The binder covers a surface of an ASCH domain-containing protein from Actinomycetes that is built from loops and short helices, with acidic side chains set among nonpolar and aromatic ones.

Target: MRILTVRQPYAWQIIHGDKTIENRTRNIAGTYRGPVAIHAALKPDMDALRDVPTRNLPGIPRIHHYGAILGVVDLIGVHHDKECECSCSVWALPVHFHLHLQNPQALDSPIEYTGALGLRTITDESIIERLG

The starting design is an 86-residue minibinder that meets this surface with its third and fourth helices.

Starting binder: MKSRKEIRKIIRELMKPAKGDVRIMKEVLREIIQFLADSKDEEFRYIAKFAEKLVKRLDGSGDRADRKEQFQFFNLVRFFLRLIEE

Predicted structure:
């Protein structure tokens, strides 16, 4: 199981919303495809929380979880923007790799976890069992 | 021709009242497009074309952008501001 750290509110949007891609300036996944735990970073994107009125969106919580795994998705593909010219998603940014995410599965309760850079492997078997 | 400091100030002031207002969002995007399109940098010109696509998407919207349009707009503006700070 690999883990991907994402700042709120974007981590919530991947698991509970409609965010089906993640933008990264480098291909952090390489050739890996398969399950990825989505981890909400300790530090949020404060500008996004302030400047985009996400609090009024249907189903979005008043208080996000931080420093915790929210759920699991399937990483099904990676391409650079120049291959799609950002046509693959409204979430896509130019000059980025687009990591395509599918089949979000929310945890009943978030699992506290220390985040990591890039796309790291979870080695704790008790955590892996809780992710299903 | 606006300097990097001038355009950052203009965009930050316009972002305050934007709040999903399509007219203000398009005004911000047109400033970004003008700055990028006037550059010799081909990557900047490429990004300008992306911003033009978002303006066209907003042309089909009413007075208020939906959630996805607001996130797309915000993400592009943040990317642009980071791009010109360096």
């Amino acid at each position: 199981m690999r883990i991907l750290t994402v700042r709120q509110p974007y981590a919530w949007q991947i698991i509970h919303g409609d965010k089906t891609i993640e933008n990264r300036t480098r291909n952090i996944a390489g050739t890996y495809r398969g399950p990825v735990a989505i981890h909400a970073a300790l530090k949020p994107d404060m500008d996004a929380l302030r400047d985009v009125p996400t609090r009024n969106l249907p189903g979005i919580p008043r208080i996000h979880h931080y420093g915790a795994i929210l759920g699991v998705v399937d990483l099904i593909g990676v391409h650079h923007d120049k291959e799609c010219e950002c046509s693959c998603s409204v979430w896509a940014l130019p000059v980025h790799f687009h990591l395509h995410l599918q089949n979000p599965q929310a945890l009943d309760s978030p699992i506290e976890y220390t985040g990591a850079l890039g796309l790291r492997t979870i080695t704790d078997e008790s955590i892996i069992e809780r992710l299903g | 021709m606006k300097s990097r400091k001038e355009i950052r100030k203009i965009i930050r002031e316009l972002m305050k009242p934007a709040k999903g207002d399509v007219r203000i969002m398009k005004e911000v995007l047109r400033e970004i497009i003008q700055f990028l399109a006037d550059s010799k940098d081909e990557e900047f010109r490429y990004i300008a074309k992306f911003a033009e696509k978002l303006v066209k998407r907003l042309d089909g919207s009413g007075d208020r952008a939906d959630r996805k349009e607001q996130f797309q707009f915000f993400n592009l503006v943040r990317f642009f501001l980071r791009l010109i700070e360096e």

All structures and binding effects here come from computation, not experiment. Each variant is built on and compared with the reference, the best design so far. Swaps are always in the binder, and the residues they touch are the target's.

## Variant 1: R78L+F79W

On helix 4, R78 forms salt bridges with D45 and D47, while F79 rests on P94, V95 and H96. Does R78L+F79W improve recognition of the target?

Result: No, predicted recognition worsens. L78 touches D47 and A48, and W79 lies against L93 and H96. The binder's R12 and R82 take over the salt bridges, but packing on P53 and T54 is lost. Either swap could be responsible.

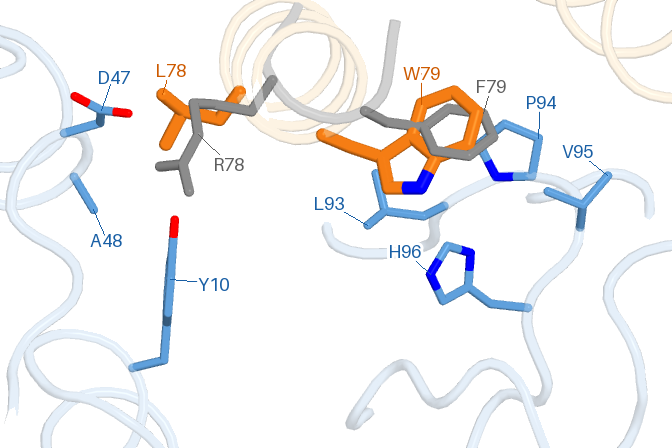
R78L+F79W near target D47, A48 and L93 to H96, with old side chains gray, new ones orange and target residues blue. Each close-up shows one of several predicted models, with close polar atoms joined by dashes; some don't hold up in repeat predictions, and the text doesn't count them.

## Variant 2: F79E

F79 lays its ring against P94, V95 and H96. Is F79E favourable or unfavourable for binding?

Result: Strongly unfavourable, by prediction. No reliable bound arrangement emerges. A charged carboxylate probably suits this largely nonpolar patch poorly.

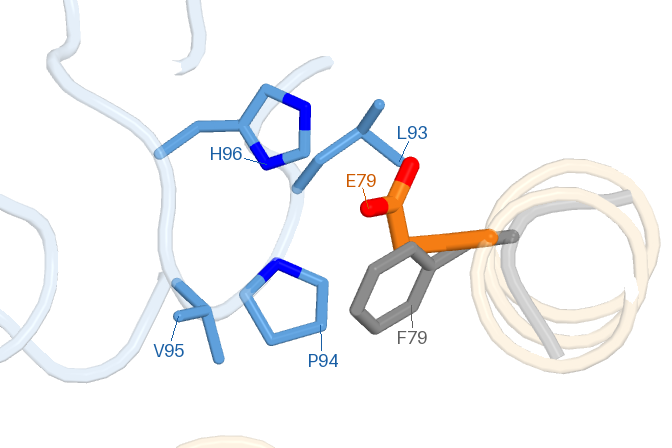
F79E with target L93, P94, V95 and H96.

## Variant 3: E43Q+F74K

E43, on helix 3, touches V95; F74, on helix 4, covers D47, A48 and D51. Does E43Q+F74K favour binding or disfavour it?

Result: It is predicted to disfavour it heavily, and the binder cannot be placed with confidence. Lysine may be a poor substitute for a broad ring even beside acids, though E43Q could share the blame.

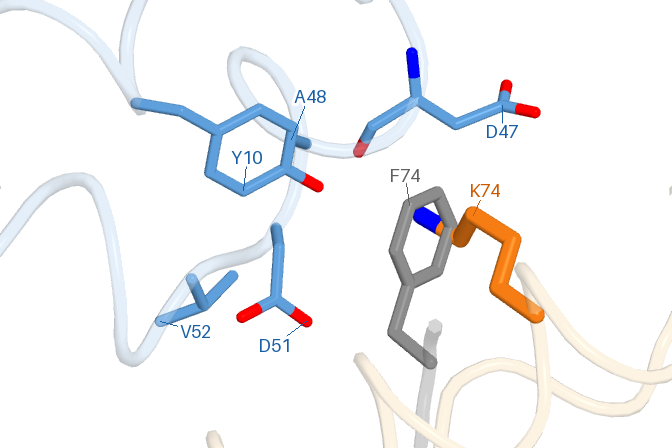
F74K with target D47, A48, D51 and V52.

## Variant 4: F79W

The reference still has F79 on P94, V95 and H96. Would F79W alone make a stronger or a weaker candidate for binding?

Result: Weaker, the modelling suggests, with the docking left uncertain. Tryptophan may be too bulky here. Together with F79E, this points to a need for both nonpolar character and the right size.

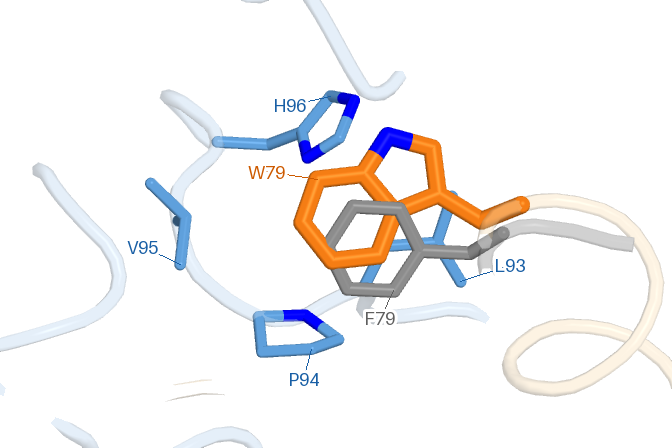
F79W with target L93, P94, V95 and H96.

## Variant 5: A18L+Q72K

A18 sits in a binder loop without lasting target contact; Q72, on helix 4, touches V90. Would A18L+Q72K hurt how this binder sticks?

Result: No, it is expected to help, and becomes the reference. L18 makes no lasting contact either, and K72 still touches V90. Elsewhere, the binder's N75 meets W91 and its R82 pairs with D45 and D47. The benefit may be indirect, and neither swap can be credited alone.

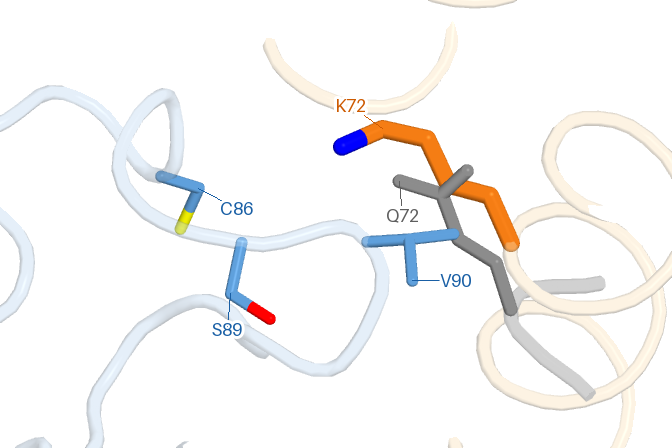
Q72K with target C86, S89 and V90.

## Variant 6: Y46R

Y46, on helix 3, hydrogen-bonds to D81 and lies against D81, K82 and V95. Does Y46R improve recognition?

Result: Yes, computed recognition improves, and R46 is carried forward. It forms a salt bridge with D81 and still touches K82. The charge pairing apparently outweighs both the nearby positive charge of K82 and some packing lost elsewhere on W91 and P94.

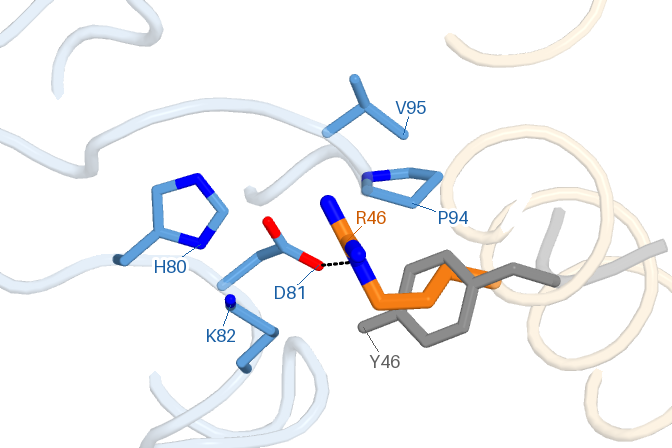
Y46R with target D81, K82 and V95.

## Variant 7: N75L

N75, on helix 4, only grazes W91 and L93. Is N75L favourable or unfavourable for binding?

Result: Unfavourable in the prediction. L75 packs against W91, but the binder's R82 loses its salt bridge to D47. Leucine may sit less comfortably here than a small polar side chain.

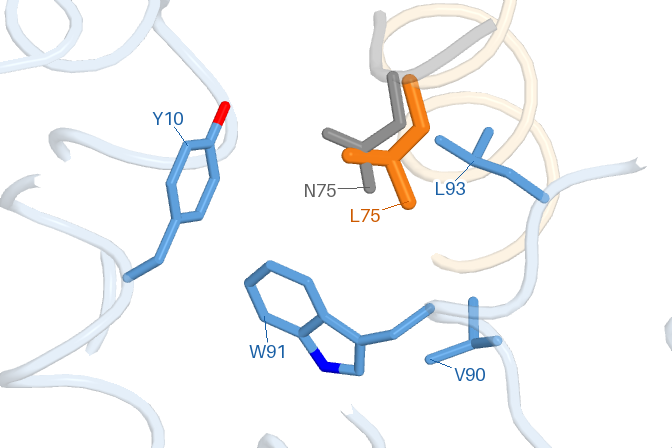
N75L with target Y10, W91 and L93.

## Variant 8: E43D

E43 leans on V95. Does E43D favour binding or disfavour it?

Result: Neither, the prediction suggests, so E43 stays. D43 keeps the V95 contact, and the binder's N75 regains W91. Side-chain length seems to matter little between these two acids.

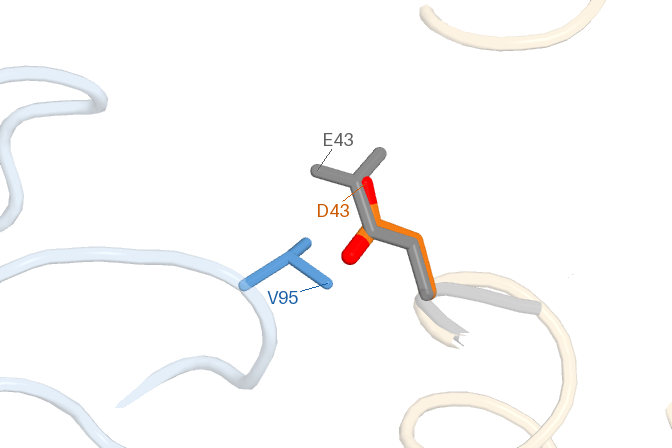
E43D with target V95.

## Variant 9: F74L+R78S

F74 now rests on D51 and P53. R78 hydrogen-bonds to Y10, pairs with D51 and touches D47 and A48. Would F74L+R78S make a stronger or a weaker candidate?

Result: Much weaker, as modelled. L74 touches only V52, and S78 hydrogen-bonds to D45. Shrinking both side chains probably leaves this acidic region poorly covered, with less positive charge to match it.

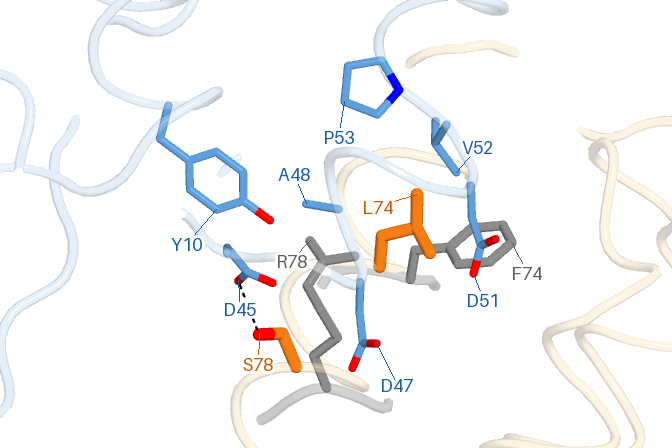
F74L+R78S with target Y10, D45, D47, D51, V52 and P53.

## Variant 10: N75K+R78M

N75 skims W91 and L93, while R78 engages Y10, D47, A48 and D51. Would N75K+R78M hurt how the binder sticks?

Result: Yes, it is predicted to hurt badly. K75 pairs with D45 and touches Y10 and L93, but M78 hardly reaches D47, and other packing on P53, L57 and P94 disappears. A positive charge at 75 apparently cannot replace the arginine's network.

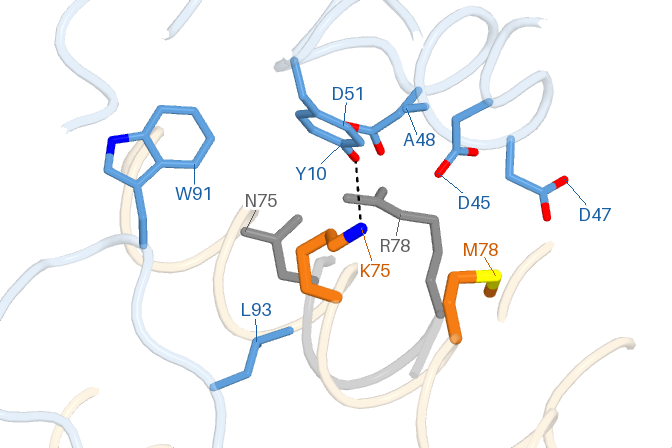
N75K+R78M with target Y10, D45, D47, D51 and L93.

## Variant 11: Q70K+N75L

On helix 4, Q70 touches P53 and N75 lies just within reach of W91 and L93. Does Q70K+N75L improve recognition?

Result: No, modelled recognition declines. K70 keeps P53, and L75 packs on W91 and L93. These contacts do not explain the decline, but N75L also loses alone, making it the likelier cause.

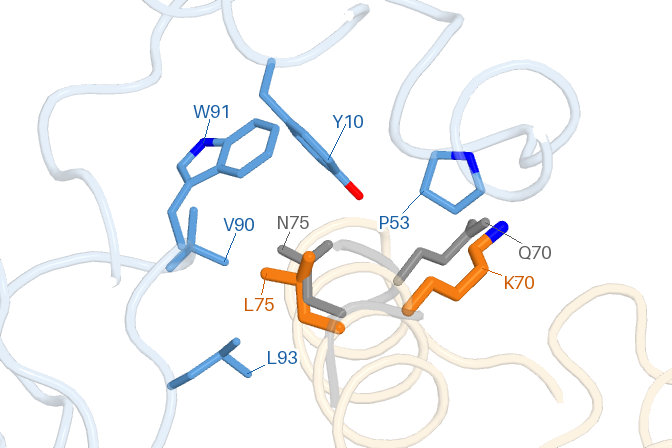
Q70K+N75L with target P53, W91 and L93.

## Variant 12: R67Y+F71L

On helix 4, R67 touches L57, and F71 contacts P53, L57 and W91. Is R67Y+F71L favourable or unfavourable for binding?

Result: Favourable by prediction, giving a new reference. Y67 hydrogen-bonds to D18 and lies along P53, T54 and R55, while L71 settles on V90 and W91. The binder's F74 adds A48 and V52, and its N75 hydrogen-bonds to Y10. The smaller leucine may make room for the tyrosine, though the two are only tested together.

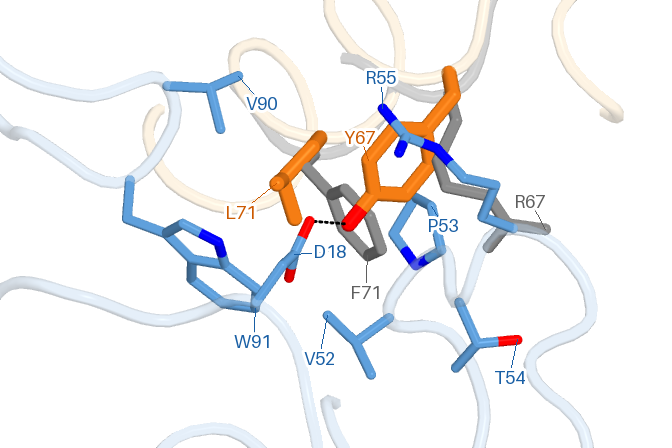
R67Y+F71L with target D18, P53, T54, R55, V90 and W91.

## Variant 13: K68N

K68, on helix 4, rests against V90. Does K68N favour binding or disfavour it?

Result: Neither, as computed, and K68 remains. N68 still touches V90; the binder's L71 gains P53 while its Y67 loses the bond to D18. A charge at 68 seems unnecessary.

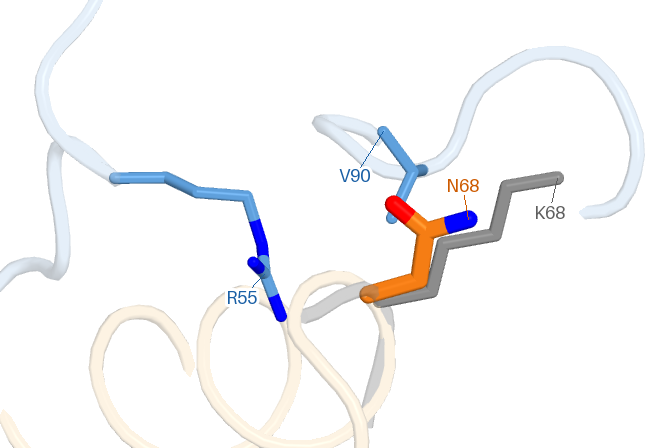
K68N with target R55 and V90.

## Variant 14: E43A+F50H

On helix 3, E43 touches V95, and F50 sits on C86 and P94. Would E43A+F50H make a stronger or a weaker candidate?

Result: Far weaker, the model indicates. Both keep their contacts and H50 adds E85, but the binder's K53 loses its salt bridge to E85 and its N75 the bond to Y10. Histidine may be too polar for this spot, although E43A could contribute.

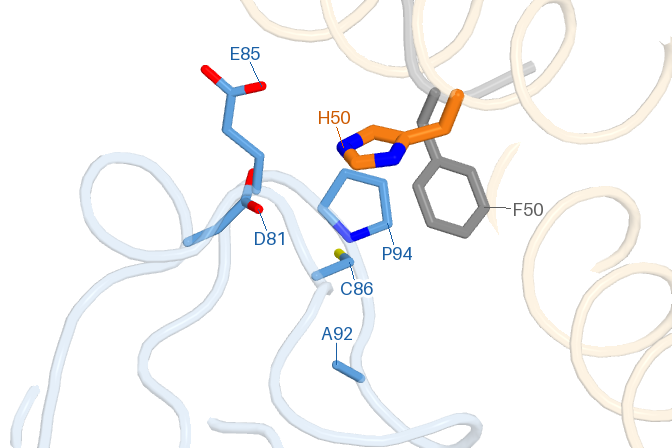
F50H with target E85, C86 and P94.

## Variant 15: K53F+R78K

K53, on helix 3, pairs with E85. R78 now pairs with D45 and hydrogen-bonds to Y10. Would K53F+R78K hurt how the binder sticks?

Result: No real effect is predicted, and the reference stands. F53 finds no lasting contact, K78 keeps the D45 salt bridge, and the binder's R82 gains one with D47. Keeping a positive charge at 78 may be enough.

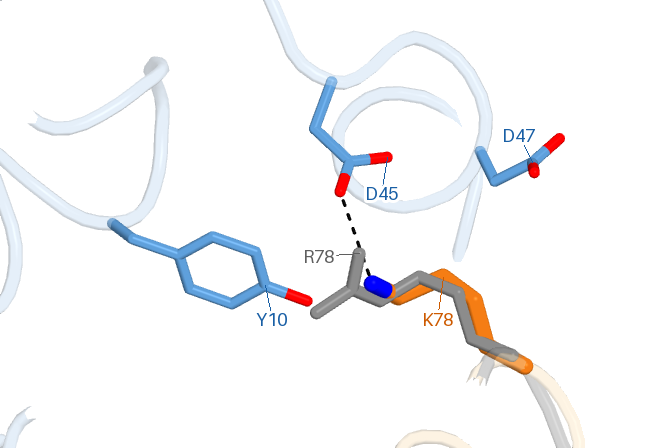
R78K with target Y10, D45 and D47.

## Variant 16: I47F+F50H

On helix 3, I47 touches V95, and F50 covers C86 and P94. Does I47F+F50H improve recognition?

Result: No, predicted recognition falls sharply. F47 moves onto P94 and H50 hydrogen-bonds to D81, but the binder's K49 loses its salt bridge to E85. Two large losses share F50H, which casts suspicion on histidine without isolating it.

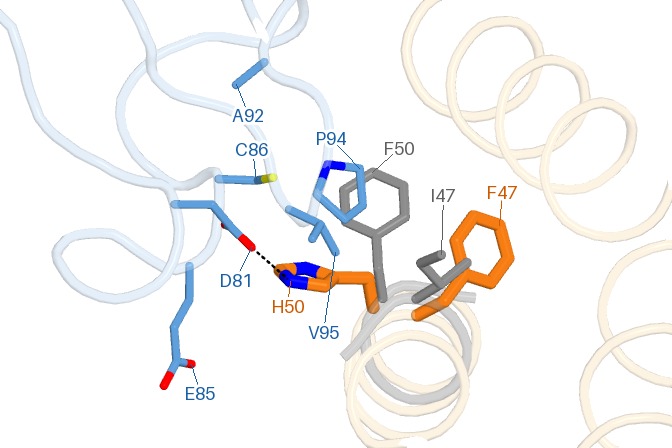
I47F+F50H with target D81, E85, C86, P94 and V95.

## What this target wants

The best design is variant 12, carrying A18L+Q72K+Y46R+R67Y+F71L. Its interface is confidently modelled, and it is predicted to bind far better than the start.

Final binder: MKSRKEIRKIIRELMKPLKGDVRIMKEVLREIIQFLADSKDEEFRRIAKFAEKLVKRLDGSGDRADYKEQLKFFNLVRFFLRLIEE

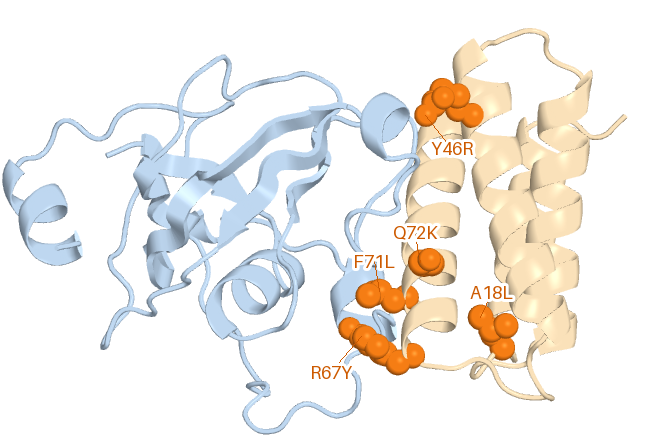
The final complex, target pale blue and binder pale orange, with side chains that differ from the start as orange spheres.

The predictions favour positive binder side chains facing the target's acids: arginine at 46 for D81, and arginine or perhaps lysine at 78 for D45, supported by R82. They favour phenylalanine at binder positions 50, 74 and 79, covering the target's C86 and P94, A48 and D51 to P53, and V95 and H96, respectively. Only at 79 is that preference tested by single swaps.

The binder's Y67 and L71 are favoured as a pair, spanning the target's P53 to R55 and V90 to W91, with a small polar asparagine at 75 beside Y10. Binder position 68 accepts asparagine, 43 accepts either acid, and the salt bridge from 53 appears dispensable.

The predictions argue against glutamate or tryptophan at 79 and leucine at 75. On the evidence of paired swaps, they also argue against histidine at 50, removing the ring at 74, and leaving 78 uncharged.